# Shaping a nanobody against an anti-sigma-factor antagonist

A glutamate projects from a helix of the anti-sigma-factor antagonist of *Intrasporangium*, and two loops of the starting nanobody meet around it. Every structure and binding outcome described here is computed rather than measured.

Target sequence: MEDVNESGLVHVTLDERSLPHDLLLLRASTAECLTRGRGSVVVDISSLRRLSSETIAALLWTRRKCSGLGIGFTIVGARAAAAQSLSRCGMAEQLTVGGG

Starting nanobody: QVQLQESGGGLVQPGGSLRLSCAASGRTISGYAMSWFRQAPGKEREFVAVAMPRSGDTFYADSVQGRFTVSRDDAKNTVYLQMNSLKPEDTAVYYCAIKRVFSSTPSPYYWGQGTQVTVSS

Co-folded model of the target and the binder:
Amino acid sequence: MEDVNESGLVHVTLDERSLPHDLLLLRASTAECLTRGRGSVVVDISSLRRLSSETIAALLWTRRKCSGLGIGFTIVGARAAAAQSLSRCGMAEQLTVGGG
Amino acid sequence: QVQLQESGGGLVQPGGSLRLSCAASGRTISGYAMSWFRQAPGKEREFVAVAMPRSGDTFYADSVQGRFTVSRDDAKNTVYLQMNSLKPEDTAVYYCAIKRVFSSTPSPYYWGQGTQVTVSS
């Protein structure tokens, strides 16, 4: 039997040790949602002590693309410094206490 | 349990070409991102290319852009990496790796055993 995606949820974890690849996977996986035309994207940043400019840019891009098609976008696991950075760049609305 | 078996590695001269294959068994690849990574002696494993399952999109590391092409054949449960214009710095063990794209929880990578590519005159 073929794998069946029952949730429509893309879940991407960003890890400091693999960040360039994780950001590419975030972009690629978000594009899968955009192609589908519905769904949601959850990004887990719990492993990141703070956010690089590349990471912030990737998250802003994701918000822009998801917003344009009514696709959900949630950031989970933000530590204090990361949450502050996201609030300062206008992404406080995407933060949540673990999704659900 | 998914199992991945790479093949097609070998010794090739600079400027030459190789085509790697990765056959998956135990699961269909239709919901999975199919990636290639490589690891040169003494270096960290690095991303090379990925073929996405639904969109058909492909993405490449800067170092291989324009020279390598990833493709997938979901009917054969196989992903390929066509490597052209090979350089000595492409010498590495190449790993196939797959990851489920749509999932309610974080999905792990499943890794193959690797195939050696050596570019040398």
């Amino acid at each position: 039997m073929e794998d069946v995606n029952e949730s429509g949820l893309v879940h991407v974890t960003l890890d400091e040790r693999s960040l360039p690849h994780d950001l590419l996977l975030l972009r690629a996986s978000t594009a899968e949602c955009l192609t589908r035309g519905r769904g949601s994207v959850v990004v887990d940043i719990s492993s990141l002590r703070r956010l690089s400019s590349e990471t912030i840019a990737a998250l802003l891009w994701t918000r822009r693309k998801c917003s344009g098609l009514g696709i959900g976008f949630t950031i989970v696991g933000a530590r204090a410094a990361a949450a502050q950075s996201l609030s300062r760049c206008g992404m406080a609305e995407q933060l949540t206490v673990g999704g659900g | 349990q998914v199992q991945l078996q790479e093949s097609g590695g070998g010794l090739v001269q600079p400027g030459g070409s190789l085509r790697l294959s990765c056959a998956a068994s135990g699961r269909t690849i239709s919901g999975y991102a199919m990636s290639w990574f490589r690891q040169a002696p003494g270096k960290e494993r690095e991303f090379v290319a990925v073929a996405m399952p639904r969109s058909g999109d492909t993405f490449y590391a800067d170092s291989v852009q324009g020279r390598f092409t990833v493709s997938r054949d979901d009917a054969k449960n196989t992903v390929y990496l066509q490597m052209n214009s090979l350089k000595p710095e492409d010498t590495a063990v190449y790993y196939c790796a797959i990851k489920r794209v749509f999932s309610s929880t974080p999905s792990p990578y499943y890794w193959g055993q690797g195939t050696q590519v050596t570019v040398s005159s």

Residues are numbered sequentially along each chain, not by an antibody convention. The glutamate is target E32. From the binder's CDR2 loop, R54 and S55 hydrogen-bond to it while M52 and P53 rest against it, and V101 and F102 approach it from CDR3. Binder S103 pairs with a neighboring target strand, and binder F37, F47 and Y109 gather around target H21. All mutations are in the binder.

## Design 1: F59→Y

The CDR2 mutation F59→Y strengthens predicted binding. Both rings lie against L24, R27 and A28 of the target helix. Tyrosine adds a hydroxyl that may suit the polar surroundings of the arginine, but no new contact accounts for the gain. Y59 is carried forward.

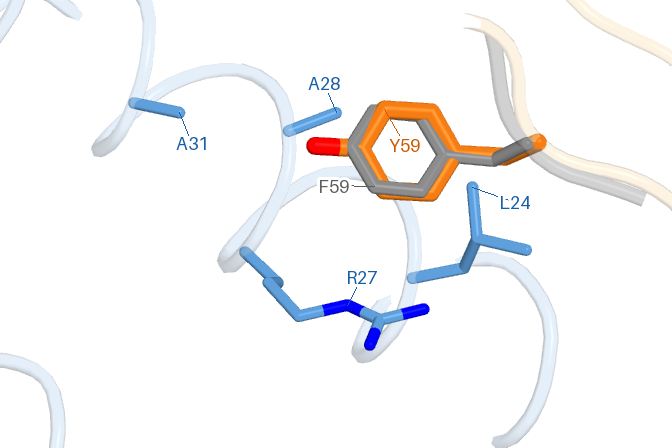
F59→Y beside target L24, R27, A28 and A31, with the old side chain gray, the new one orange and target residues blue. Only one of the repeated predictions is pictured each time, with dashes for its possible hydrogen bonds; some don't hold up in repeat predictions, and the text doesn't count them.

## Design 2: Y59→I

With Y59→I, predicted binding is much weaker. The tyrosine covers target L24, R27 and A28, whereas the isoleucine variant cannot be placed reliably on the target. A short, branched side chain probably cannot replace the broad aromatic face that phenylalanine and tyrosine share. Y59 stays.

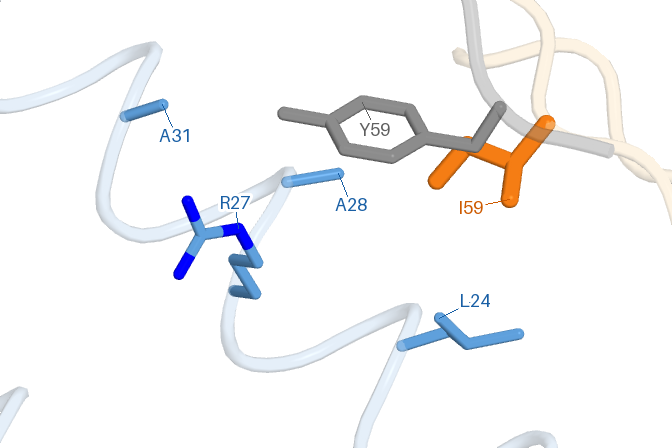
Y59→I with target L24, R27, A28 and A31.

## Design 3: S55→R and S104→T

Combining S55→R in CDR2 with S104→T in CDR3 greatly weakens predicted binding. Beforehand, S55 hydrogen-bonds to target E32 through both backbone and side chain, while S104 only grazes target N5, L9 and H11. Afterward, no dependable complex emerges. The closely engaged S55 is the likelier source of trouble, but this pair cannot establish that. Neither mutation is kept.

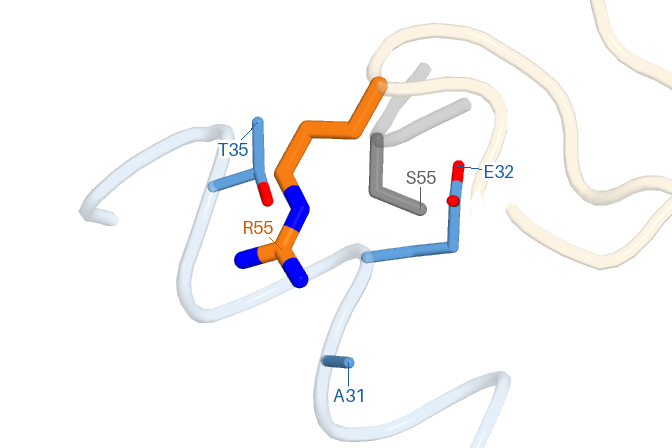
S55→R laid onto the earlier design's pose, near target A31, E32 and T35.

## Design 4: R54→L and V101→Y

Predicted binding is weaker when R54→L and V101→Y are made together. Leucine preserves the backbone hydrogen bond to target E32 and contact with target R36, though not with T35. At position 101, valine touches target E32, but the larger tyrosine meets target S29 instead. Binder K99 also loses contact with target L25. Either mutation could be responsible, and the best design so far still carries only F59→Y.

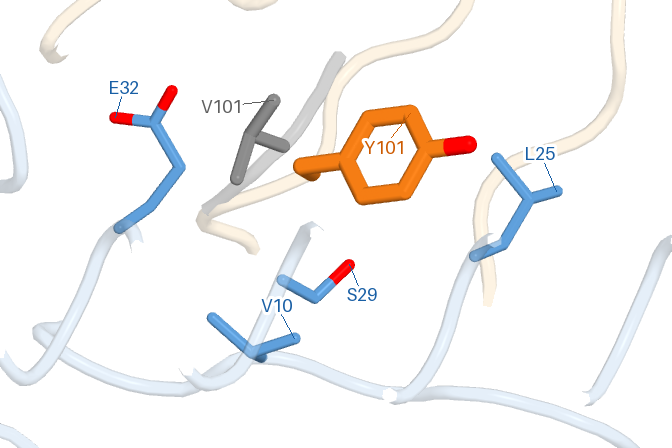
V101→Y among target V10, L25, S29 and E32.

## Design 5: V101→R

V101→R makes predicted binding much weaker. Because valine sits against target E32, a positive charge might seem a natural replacement, yet the variant has no convincing bound arrangement. A salt bridge needs suitable geometry as well as opposite charges, and arginine may be too long for this space. Valine is retained.

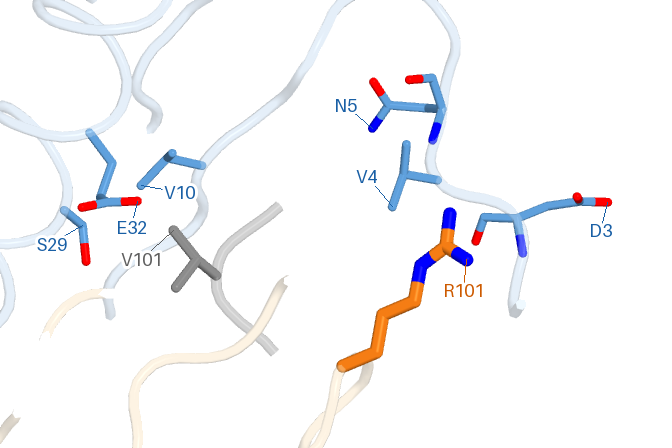
V101→R laid onto the earlier design's pose, with target D3, V4, N5, V10, S29 and E32.

## Design 6: Y109→M

The CDR3 mutation Y109→M weakens predicted binding. Tyrosine both touches target H21 and hydrogen-bonds to it, while methionine keeps only the packing. The nanobody shifts, bringing its S35 into a hydrogen bond with that histidine, and binder M52, P53 and R54 lose contacts with target E32. The tyrosine thus appears to help position the whole binder, and it stays.

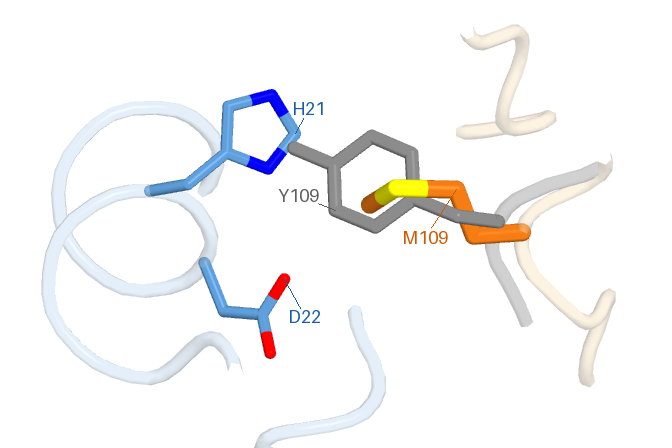
Y109→M near target H21 and D22, with the old binder laid onto the new pose.

## Design 7: S55→Y

Predicted binding falls sharply with S55→Y. Serine holds its hydroxyl close to the main chain, so both can hydrogen-bond to target E32. Tyrosine carries its hydroxyl beyond a bulky ring, and this variant finds no reliable placement. The ring plausibly keeps the loop from approaching the helix. S55 is kept.

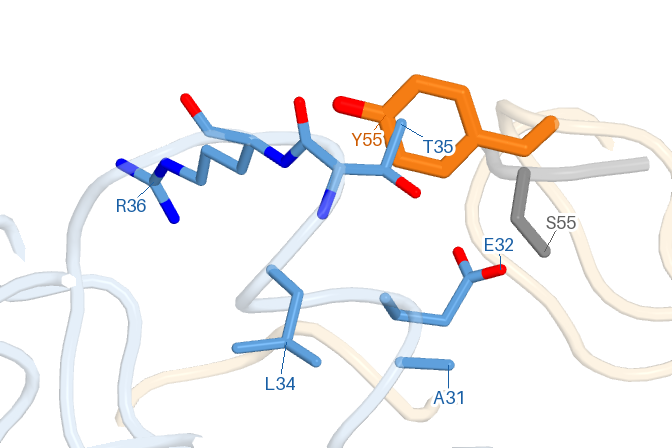
S55→Y laid onto the earlier design's pose, beside target A31, E32, L34, T35 and R36.

## Design 8: R54→L

On its own, R54→L gives stronger predicted binding. Arginine lies against target T35 and R36, which puts like charges close together. Leucine keeps that packing and the backbone hydrogen bond to target E32, so relief of repulsion is the likely benefit. The result also points to V101→Y as the liability in design 4, showing how a pair can hide a useful mutation. L54 joins Y59 in the best design so far.

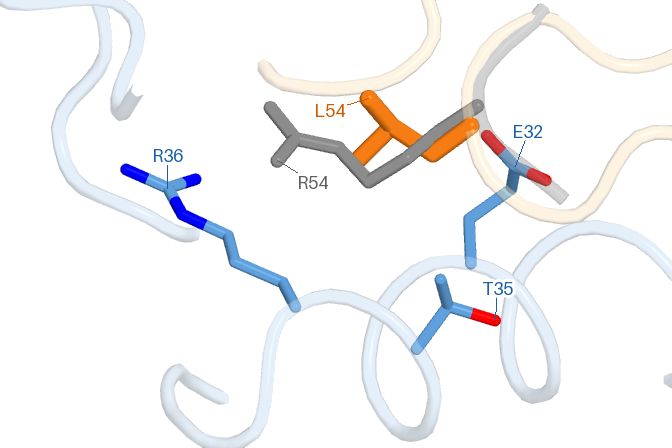
R54→L next to target E32, T35 and R36.

## Design 9: M52→Y and L54→H

Together, M52→Y and L54→H leave predicted binding much weaker. M52 had fitted against target A28 and E32, and L54 against target T35 and R36, but the new complex is too uncertain to interpret. A rigid ring at 52 may crowd the helix, or polar histidine may pack less well than leucine. Both mutations are dropped.

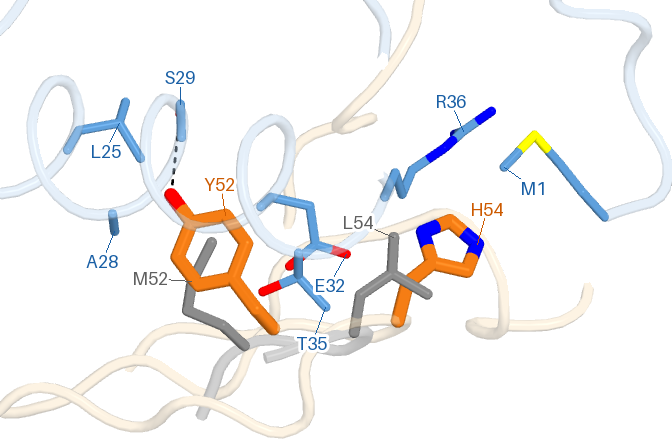
M52→Y and L54→H with target residues including A28, E32, T35 and R36.

## Design 10: S103→G

S103→G leaves predicted binding essentially unchanged. Serine and glycine make the same backbone-to-backbone hydrogen bond with target L9. Such strand pairing needs no side chain, which probably explains the tolerance. The best design so far keeps S103.

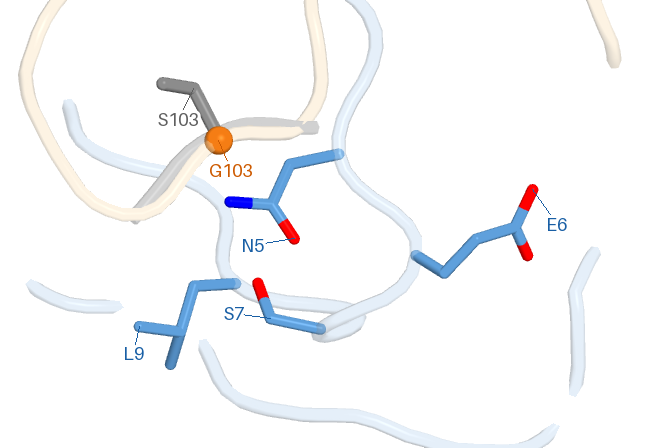
S103→G alongside target N5, E6, S7 and L9.

## Design 11: M52→L

With M52→L, predicted binding is weaker. Leucine touches target A28 and E32 just as methionine does. Elsewhere, binder R100 loses a salt bridge to target E6, its partner in the best design so far. The local contacts do not explain the decline, although a flexible, unbranched chain may follow the helix surface more closely. M52 remains.

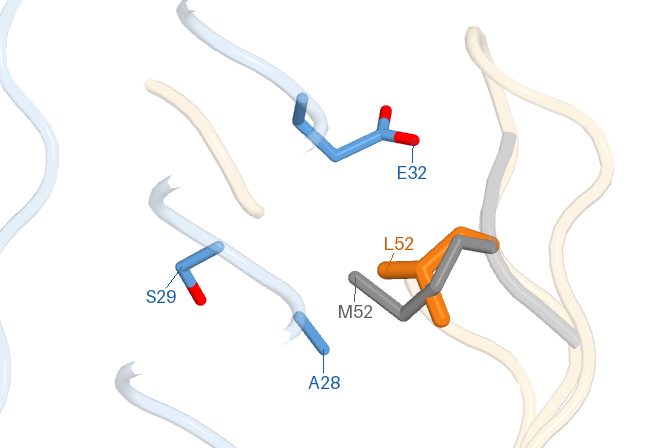
M52→L against target A28, S29 and E32.

## Design 12: D57→Q and S104→R

The pair D57→Q and S104→R produces about the same predicted binding. Either residue at 57 only brushes target A31. S104 lightly touches target S7 and L9, whereas R104 makes a backbone hydrogen bond to target H11. Both positions seem peripheral, and an added bond need not bring a net gain. Neither mutation is carried forward.

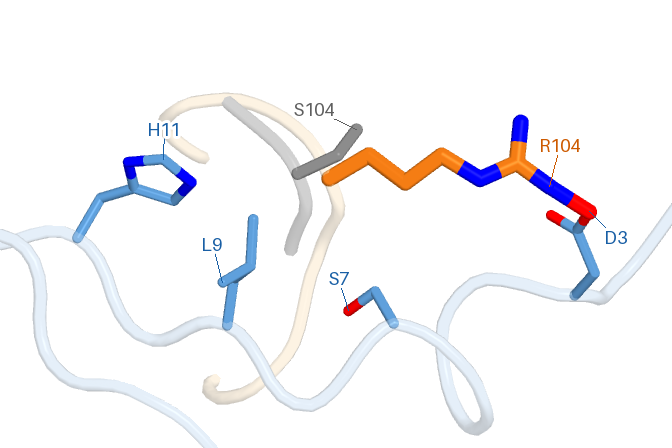
S104→R near target D3, S7, L9 and H11.

## Design 13: S55→G

S55→G weakens predicted binding greatly. It removes the side chain that hydrogen-bonds to target E32 at a position that also touches target T35, and no trustworthy complex results. Crowding cannot explain a loss with glycine, although added flexibility may contribute. Arginine, tyrosine and glycine all lack serine's short-reach hydroxyl, which makes that group the likeliest requirement. Serine stays.

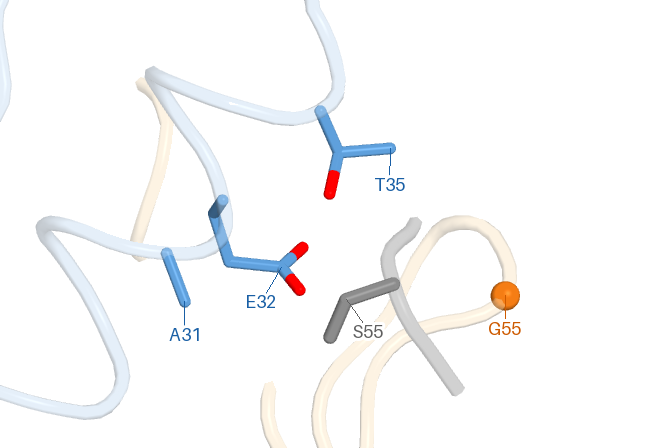
S55→G laid onto the earlier design's pose, with target A31, E32 and T35.

## Design 14: F102→Y

Predicted binding is weaker after F102→Y. Phenylalanine nestles between target E6, G8 and V10 on one side and E32, C33 and R36 of the target helix on the other. Tyrosine keeps most of this packing and hydrogen-bonds to the backbone of target E32. However, it loses touch with target E6, as does binder R100, and binder Y59 parts from target R27. The new bond may not repay the cost of fitting a hydroxyl into this pocket. F102 is retained.

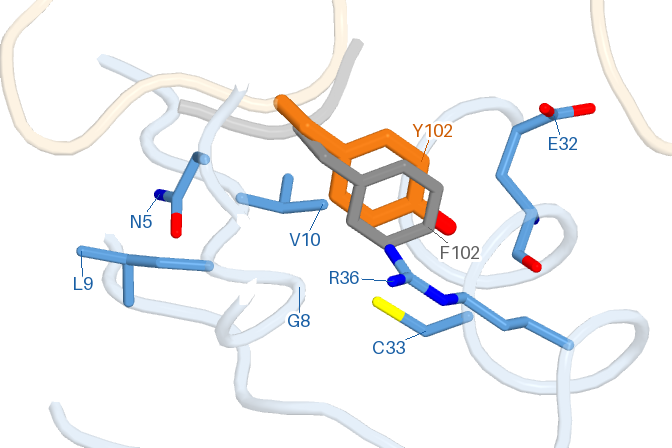
F102→Y among target residues including G8, V10, E32, C33 and R36.

## Design 15: F102→Y and Y109→L

Pairing F102→Y with Y109→L makes predicted binding much weaker. Leucine touches target H21 but cannot hydrogen-bond to it as tyrosine does. As in design 6, the nanobody shifts and its S35 bonds to that histidine. Y102 hydrogen-bonds to target E32 but leaves target C33 and R36, and binder P53, L54 and Y59 lose helix contacts. The drop exceeds that of F102→Y alone, suggesting a further cost from replacing Y109. Neither mutation is kept.

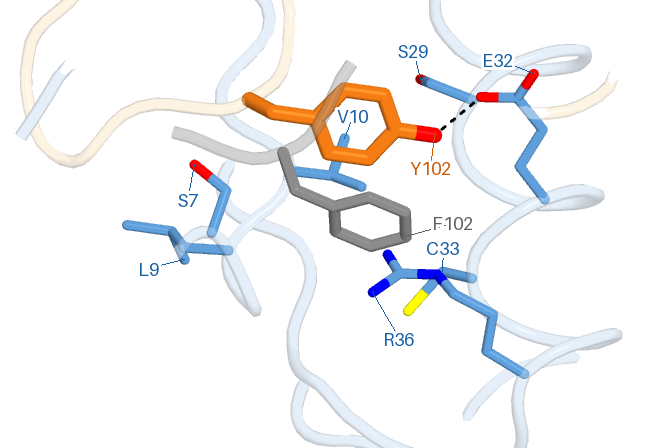
F102→Y with target S7, L9, V10, S29, E32, C33 and R36.

## Design 16: M52→L and F102→Y

Much weaker predicted binding follows from M52→L plus F102→Y. The original residues flank target E32 from different loops, and with both replaced the binder has no well-defined position. Each mutation is unfavorable alone, so their costs appear to accumulate. The best design so far is unchanged.

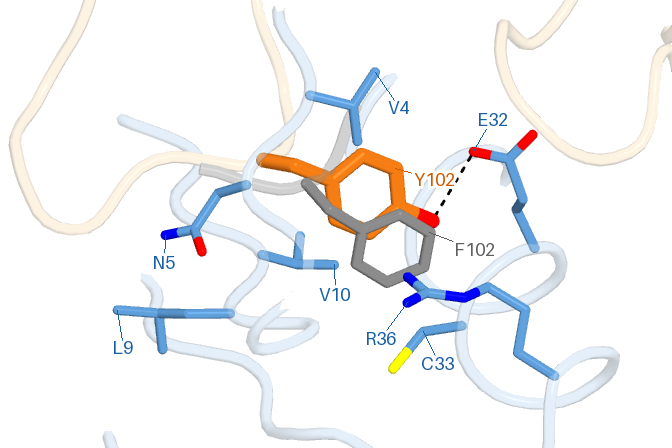
F102→Y near target V4, N5, L9, V10, E32, C33 and R36.

## Design 17: V50→I and P106→H

V50→I in CDR2 and P106→H in CDR3 together strengthen predicted binding. Valine skims target L24, and the larger isoleucine also just reaches target L25. Proline rests on target H11, whereas histidine contacts and hydrogen-bonds to target T13. Binder S103 gains a backbone pairing with target H11 and binder Y109 regains packing against target H21, although the salt bridge from binder R100 to target E6 is lost. Removing proline's constraint may let CDR3 follow the strand more closely, but neither mutation is tested alone. Both are kept.

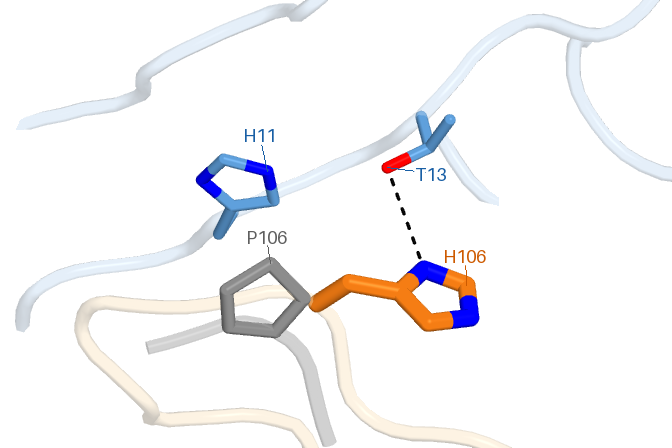
P106→H beside target H11 and T13.

## The final design and what the target wants

Design 17 is the best overall. It carries V50→I, R54→L, F59→Y and P106→H, and its predicted binding is much stronger than that of the starting nanobody, with a confidently modeled interface.

Final nanobody: QVQLQESGGGLVQPGGSLRLSCAASGRTISGYAMSWFRQAPGKEREFVAIAMPLSGDTYYADSVQGRFTVSRDDAKNTVYLQMNSLKPEDTAVYYCAIKRVFSSTHSPYYWGQGTQVTVSS

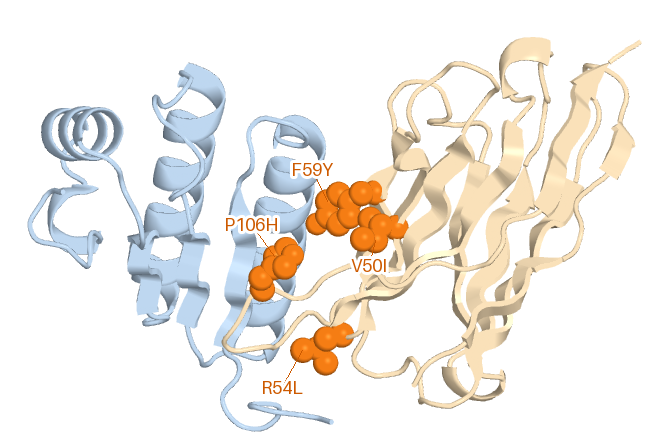
The whole final complex, with the target pale blue, the binder pale orange and side chains that differ from the start shown as orange spheres.

The predictions favor a close fit around target E32. In the binder, that means serine at 55 for hydrogen bonding, flexible methionine at 52, compact valine at 101 and nonpolar phenylalanine at 102. Beside target R36, neutral leucine is preferred to arginine at binder position 54.

Farther along the helix, they favor an aromatic ring at binder position 59, preferably tyrosine, and a tyrosine at 109 that can hydrogen-bond to target H21. Along the target strand they favor backbone pairing through binder residue 103, whose side chain seems to matter little. Binder H106 and I50 are supported as a pair, and positions 57 and 104 appear tolerant.

The changes predicted to be worth avoiding are replacing binder S55, enlarging V101, putting leucine at 52, adding a hydroxyl at 102 and trading the ring at 59 or 109 for an aliphatic chain. Even a conservative mutation depends on its surroundings: phenylalanine to tyrosine strengthens predicted binding at 59 and weakens it at 102.